# A nanobody against a Streptomyces H-type lectin domain

The binder covers a surface made mostly of β-strands on an H-type lectin domain-containing protein from Streptomyces. Exposed aromatic rings and an accessible strand backbone lie among charged side chains.

Target sequence: MASVTHFHYEFSDSNGFAPGTSRGFFFGPYAWNQSAVLVNAHPFDASGSDRTLVVTEVRRRTTPDQFVEITVRNTGRDTMYIWYVELGLISP

Starting nanobody: QVQLVESGGGLVQAGGSLRLSCAASERTFRRYPMGWFRQAPGKEREFVAAINWSGDFTDYADSVKGRFTISRDNNKNTISLQMNSLKPEDTAVYYCAATRGDADVHQERWYKHWGQGTQVTVSS

Structure prediction before any mutation:
Amino acid sequence: MASVTHFHYEFSDSNGFAPGTSRGFFFGPYAWNQSAVLVNAHPFDASGSDRTLVVTEVRRRTTPDQFVEITVRNTGRDTMYIWYVELGLISP
Amino acid sequence: QVQLVESGGGLVQAGGSLRLSCAASERTFRRYPMGWFRQAPGKEREFVAAINWSGDFTDYADSVKGRFTISRDNNKNTISLQMNSLKPEDTAVYYCAATRGDADVHQERWYKHWGQGTQVTVSS
């Protein structure tokens, strides 16, 4: 029976995550038993401002240790000071 | 005890180049993203560049893109920063740093181990 472990990561940066910029995020190391990785990045809130984050790359590394590597781009017009990454690890 | 040691700093004229190196004392550092930060007098320490284990992910501060190149030699347990087209505003103490787990590579608070720094001075 498959299982899902969900991680909710909160990030903050007083200097801000500016529009048009990208950042790398790394999560791990994890055990080898995950069959799939789901990931999403989203703003602190969804007010009427243009707050949009896109995960532009997802890389799953297994050597020497398993990491989930992502690149997130701020494609909106707002600078973000608080944002989230949601990570789902699916185990068989 | 984990140690990071920077080298290669010095005085250079504007337009010149320098190559910084950082040696890690433990092989476990090569598993994690590592990076370079810098601090000019009277300013907050700022992100410069980051690199993953395999070297196929790199990230740079906008102010250094196209001029600086981060690289990694896992056999020698080192990372390097090739700095070209140097400007007076690049003058700072440069620090090597390593993460240890989850990280936003742009933010210094996620880096758990730091070197002592090496001075880079760019004269006009």

Numbering runs sequentially along each chain, not by an antibody scheme. All structures and binding effects here are computed, not measured.

## 1. S54Y+W110F

This pair is predicted to strengthen binding. In CDR2, serine only grazes target R61, whereas tyrosine lies against it and hydrogen-bonds to the target's T63 backbone. In CDR3, phenylalanine keeps the tryptophan's contact with target F11. The tyrosine's reach plausibly helps, and both changes enter the current lead.

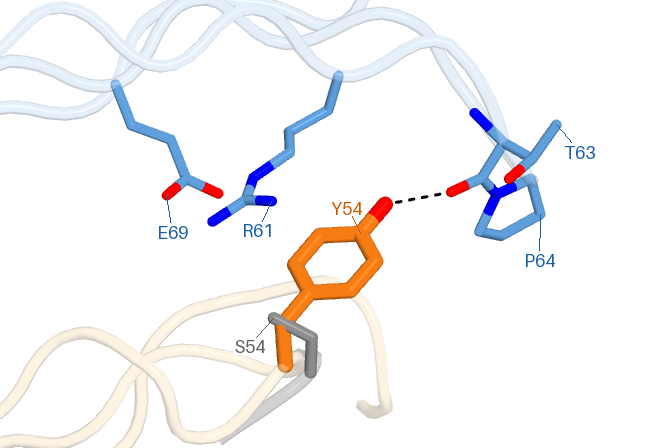
S54Y beside target R61, T63, P64 and E69, with the old side chain gray, the new one orange and target residues blue. Here and below, any dashes link polar atoms that lie close in one sampled model; the text follows the consensus of the predictions, so the two can differ.

## 2. F57N+G101T

The variant is predicted to weaken binding greatly, and no reliable pose emerges. Binder F57, in CDR2, normally rests on target G24, F26 and R59, a patch that asparagine would probably cover poorly. Threonine may also crowd CDR3 near target F26 and G28.

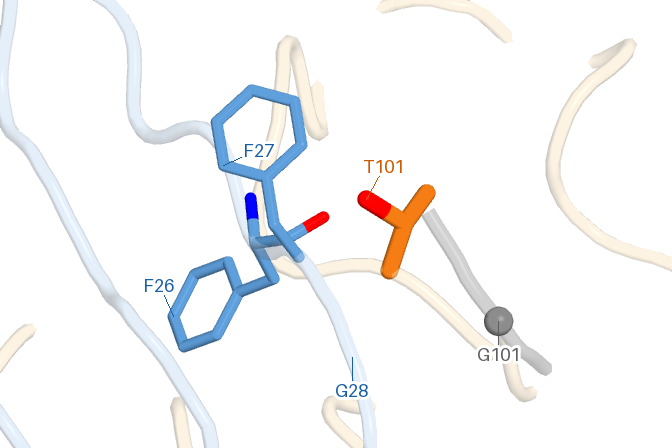
G101T near target F26, F27 and G28, with the variant laid onto the earlier pose.

## 3. N52S+Y54H+A103G

Together these are expected to reduce affinity. Serine loses the asparagine's contact with target F26 and its hydrogen bond to target E69. Binder H54 and G103 keep their predecessors' interactions. The visible loss is at position 52, but the contacts cannot establish it as the cause.

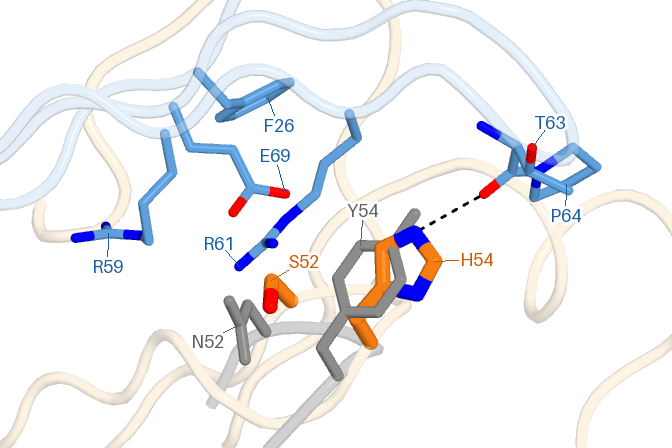
Y54H and N52S near target F26, R61, T63 and E69.

## 4. F57D+G101N

This combination is computed to be highly unfavorable, with no dependable pose. Aspartate replaces the ring covering target F26 and puts a negative charge near target E57. Binder G101 also gains a side chain again, so either position could be responsible.

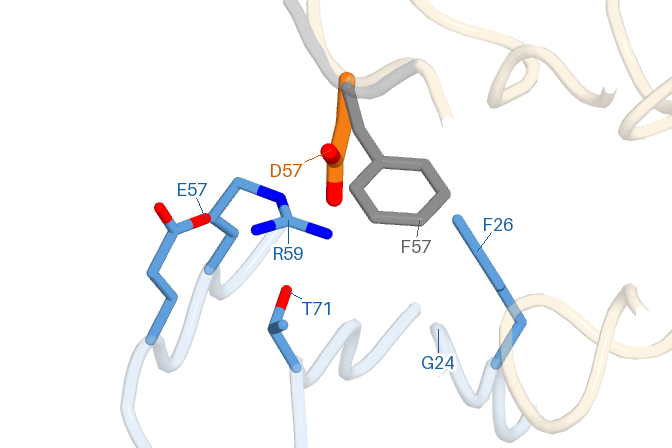
F57D near target G24, F26, E57 and R59, with the variant laid onto the earlier pose.

## 5. R31W+D59P+D104T

These changes are predicted to impair binding severely. In CDR1, tryptophan still meets target P64 but gives up the arginine's salt bridge to target D65. In CDR3, threonine keeps target F11 but loses F25 and the salt bridge to R23. Proline's new contacts with target G24 and F26 apparently do not compensate.

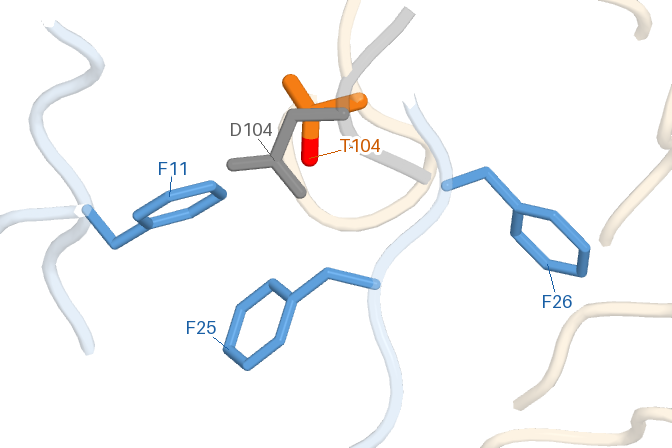
D104T near target F11, F25 and F26, with the old binder laid onto the new pose.

## 6. Y32H+D56Y

The pair is predicted to diminish binding. Histidine leaves target F67 and only brushes F26. The new tyrosine lies along target R59 and R61, but the aspartate's salt bridge to R61 is gone, as is binder Y54's hydrogen bond. Beside these arginines, charge may serve better than bulk.

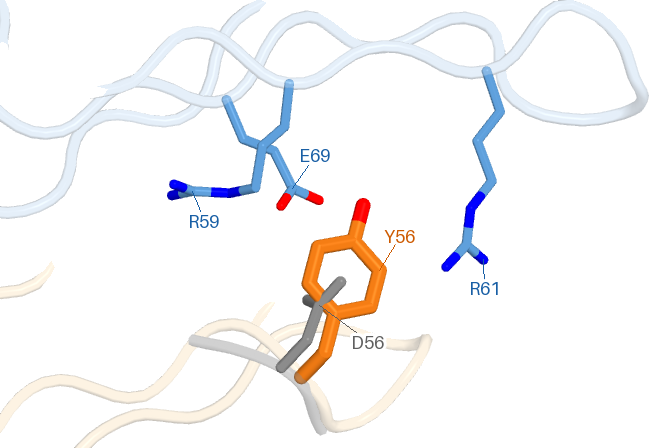
D56Y beside target R59, R61 and E69.

## 7. D102N+D104I+H106R

This CDR3 variant is expected to reduce affinity sharply, and its placement is uncertain. Asparagine removes a charge beside target Y9 and F27. Isoleucine cannot form the salt bridge to target R23, and arginine brings a positive charge to the position touching R23, so poorer electrostatics is a reasonable guess.

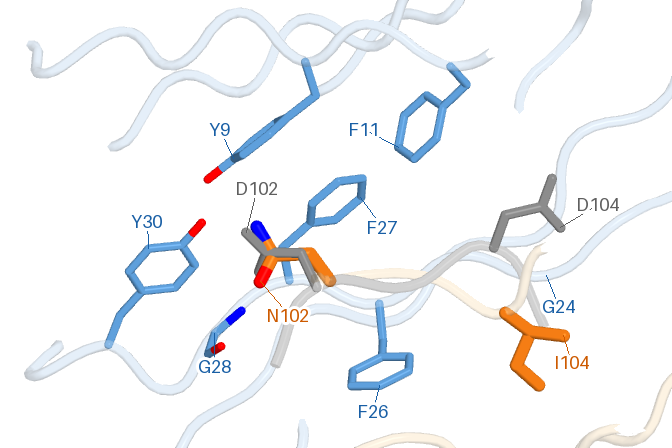
D102N and D104I near target Y9, F11, F26, F27 and G28.

## 8. D102N+V105S

These changes are predicted to improve binding. Asparagine keeps the aspartate's contacts with target Y9, F27 and the G28 backbone, and a neutral group may suit those rings better. Serine preserves the valine's packing and backbone pairing while adding a hydrogen bond to the target's G24 backbone. Both join the current lead, so D102N alone is unlikely to explain variant 7.

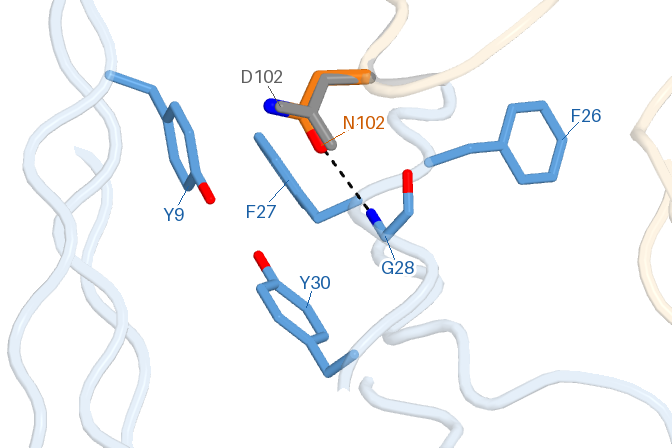
D102N among target Y9, F26, F27, G28 and Y30.

## 9. R31N+Y54R+D104N

The set is predicted to weaken binding drastically, leaving no credible pose. Binder R31 is only marginally engaged in the current lead. The likelier causes are an arginine placed against target R61 and the loss of binder D104's charge opposite target R23.

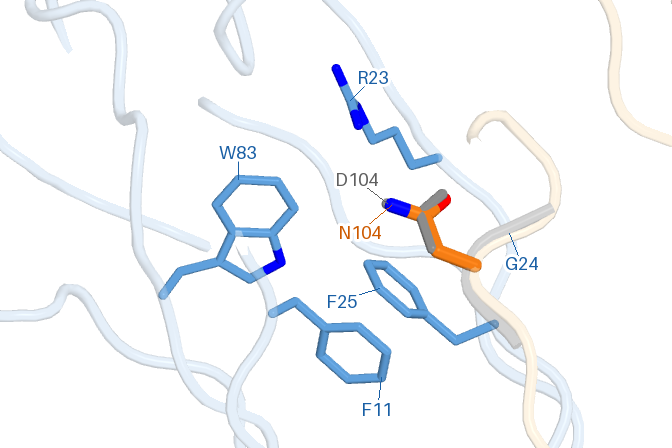
D104N near target F11, R23, F25 and W83.

## 10. F57L+D104G

This variant is computed to be strongly unfavorable. Leucine reaches target F26 and E69 but misses G24, E57, R59 and I70, which the phenylalanine also covers. Glycine pairs with the target's F26 backbone but loses the aspartate's contacts with F11, F25 and R23. Binder N102 also stops resting on target Y9 and F27, suggesting that CDR3 shifts.

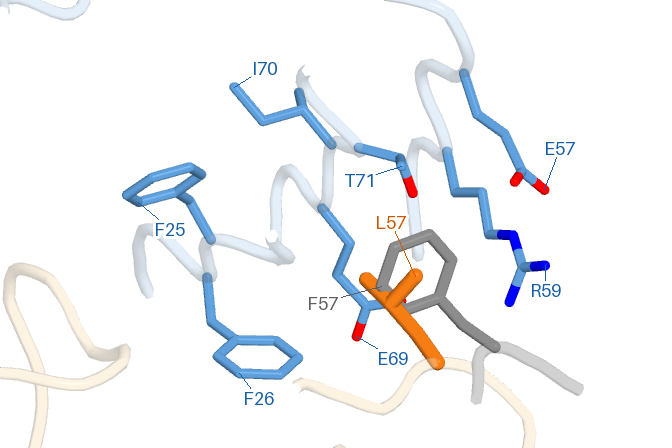
F57L near target F26, E57, R59, E69 and I70.

## 11. Y32T+N52G+D59Q

The combination is predicted to boost binding. Threonine gives up target P29 and F67, and glycine loses the hydrogen bond to target E69, so neither interaction is essential here. Binder W53 now settles against target F26, F27 and F67, perhaps using the freed space. Glutamine keeps the hydrogen bond to the target's G24 backbone and adds one to T71. All three enter the current lead, with their individual contributions unresolved.

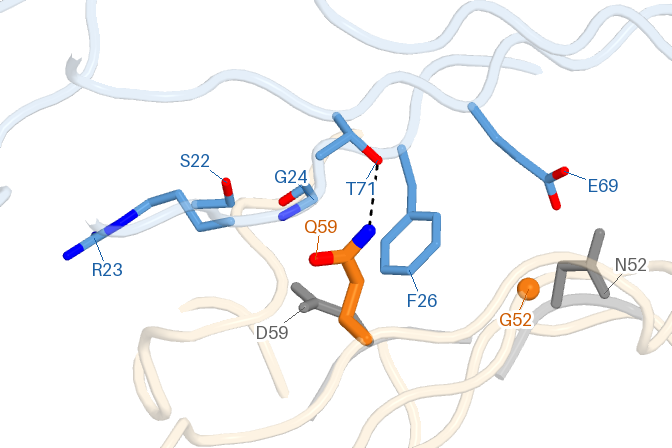
D59Q and N52G near target G24, F26, E69 and T71.

## 12. Y54P+F57L

These CDR2 changes are predicted to impair binding. Proline keeps target R61 but loses T63, while leucine loses target G24 and E57. Binder W53 also comes away from target F26, F27 and E69, which suggests that the neighboring rings help seat it.

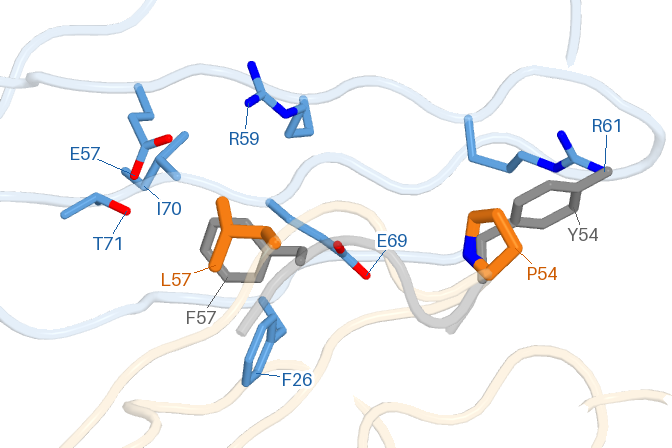
F57L and Y54P near target F26, E57, R59, R61 and E69.

## 13. Y54D+Q107R

The pair is expected to reduce affinity. Aspartate forms a salt bridge with target R61, and arginine forms one with target D13 while keeping the hydrogen bond to the S12 backbone. However, the aspartate loses target T63 and sits near the like-charged E69. Those costs may outweigh exposed salt bridges, which compete with water.

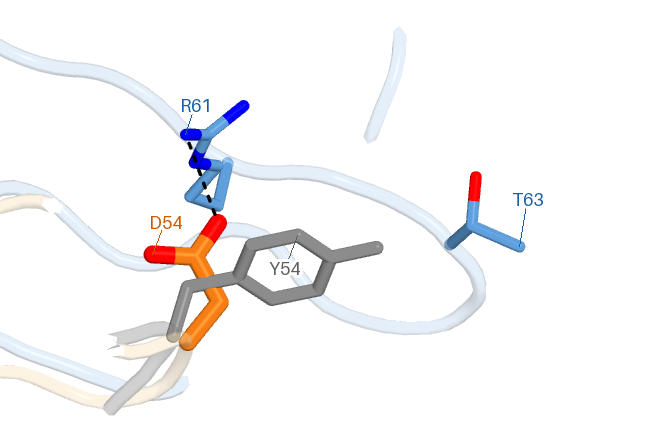
Y54D beside target R61 and T63.

## 14. G52A+F57R+S105G

This set is predicted to diminish binding greatly, with no trustworthy pose. Arginine replaces the broadly engaged ring and brings a positive charge toward target R59. Glycine removes the hydroxyl near target G24, and alanine may crowd the space by target F26 and E69.

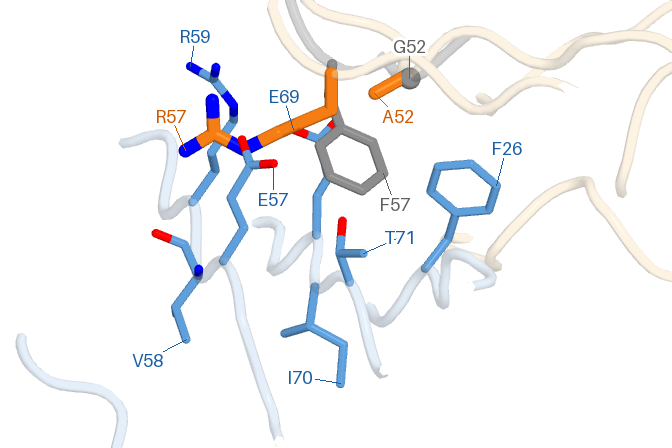
F57R and G52A near target F26, E57, R59 and E69, with the variant laid onto the earlier pose.

## 15. A103D+Y111L

The variant is computed to be very unfavorable, and its pose is unresolved. Binder A103 pairs with the target's F26 backbone, where a partly buried charge could be costly. Binder Y111 only skims target F26, though it might support the shape of CDR3.

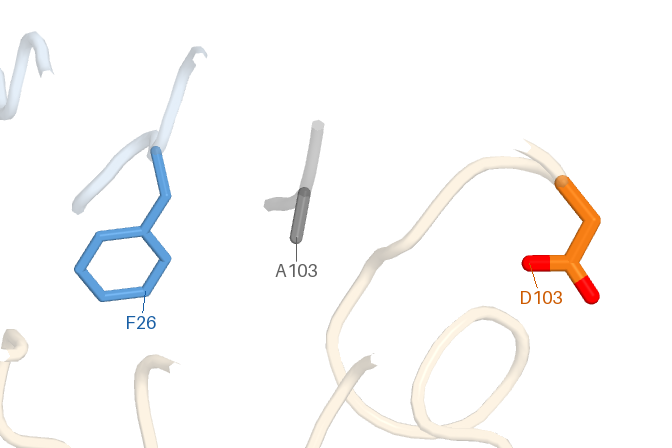
A103D beside target F26, with the variant laid onto the earlier pose.

## 16. I51M+G52F+S105D

These changes are predicted to weaken binding severely, again without a reliable pose. Binder I51 and G52 lie at the edge of target F26, and phenylalanine could obstruct binder W53. Aspartate puts a charge where serine fits against the target's G24 backbone, which may disturb the pairing.

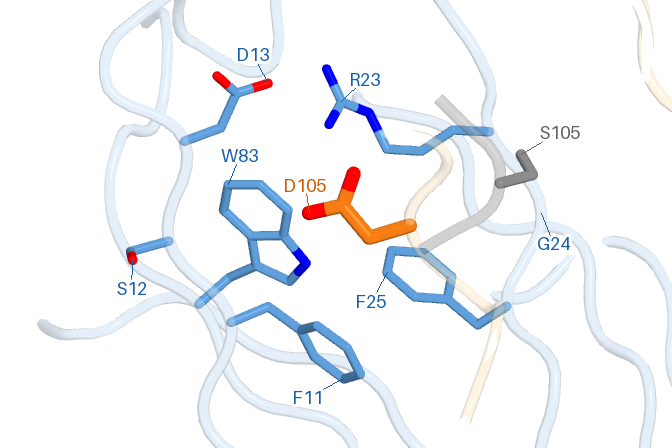
S105D near target F11, R23, G24 and F25, with the variant laid onto the earlier pose.

## What this target wants from a binder

The best design is variant 11, which carries Y32T+N52G+S54Y+D59Q+D102N+V105S+W110F. It has a confidently modelled interface and is predicted to bind far more strongly than the start.

Final nanobody: QVQLVESGGGLVQAGGSLRLSCAASERTFRRTPMGWFRQAPGKEREFVAAIGWYGDFTQYADSVKGRFTISRDNNKNTISLQMNSLKPEDTAVYYCAATRGNADSHQERFYKHWGQGTQVTVSS

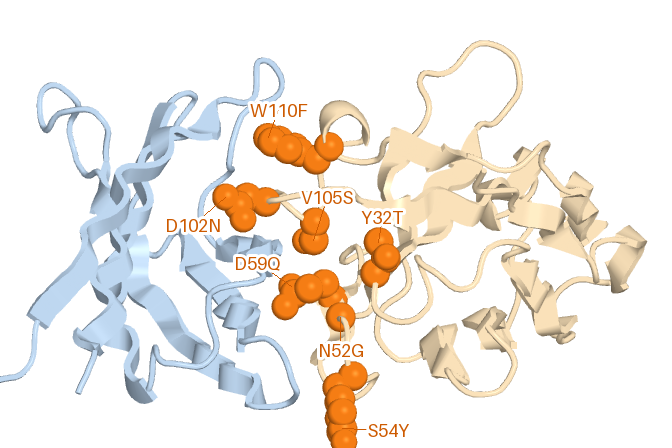
The final complex, with the target pale blue, the binder pale orange and side chains that differ from the start as orange spheres.

The predictions favor a CDR3 that pairs with the target's G24–F26 backbone through small, uncharged residues, A103 and S105. Binder N102 offers a neutral polar group to target Y9 and G28, D104 offers an acid to target R23, and F110 lays a ring against target F11.

In CDR2 they favor aromatics: W53 against target F26, F27 and F67, Y54 along target R61 and T63, and F57 across the patch around target F26. Binder G52 leaves room, D56 complements target R59 and R61, and Q59 hydrogen-bonds to target G24 and T71.

The predictions argue against replacing binder F57 or D104, shrinking Y54, enlarging G101 or putting charge at binder positions 103 and 105. Every variant combines changes, so these preferences are inferences, best supported at binder positions 57 and 104, where varied replacements all accompany weaker predicted binding.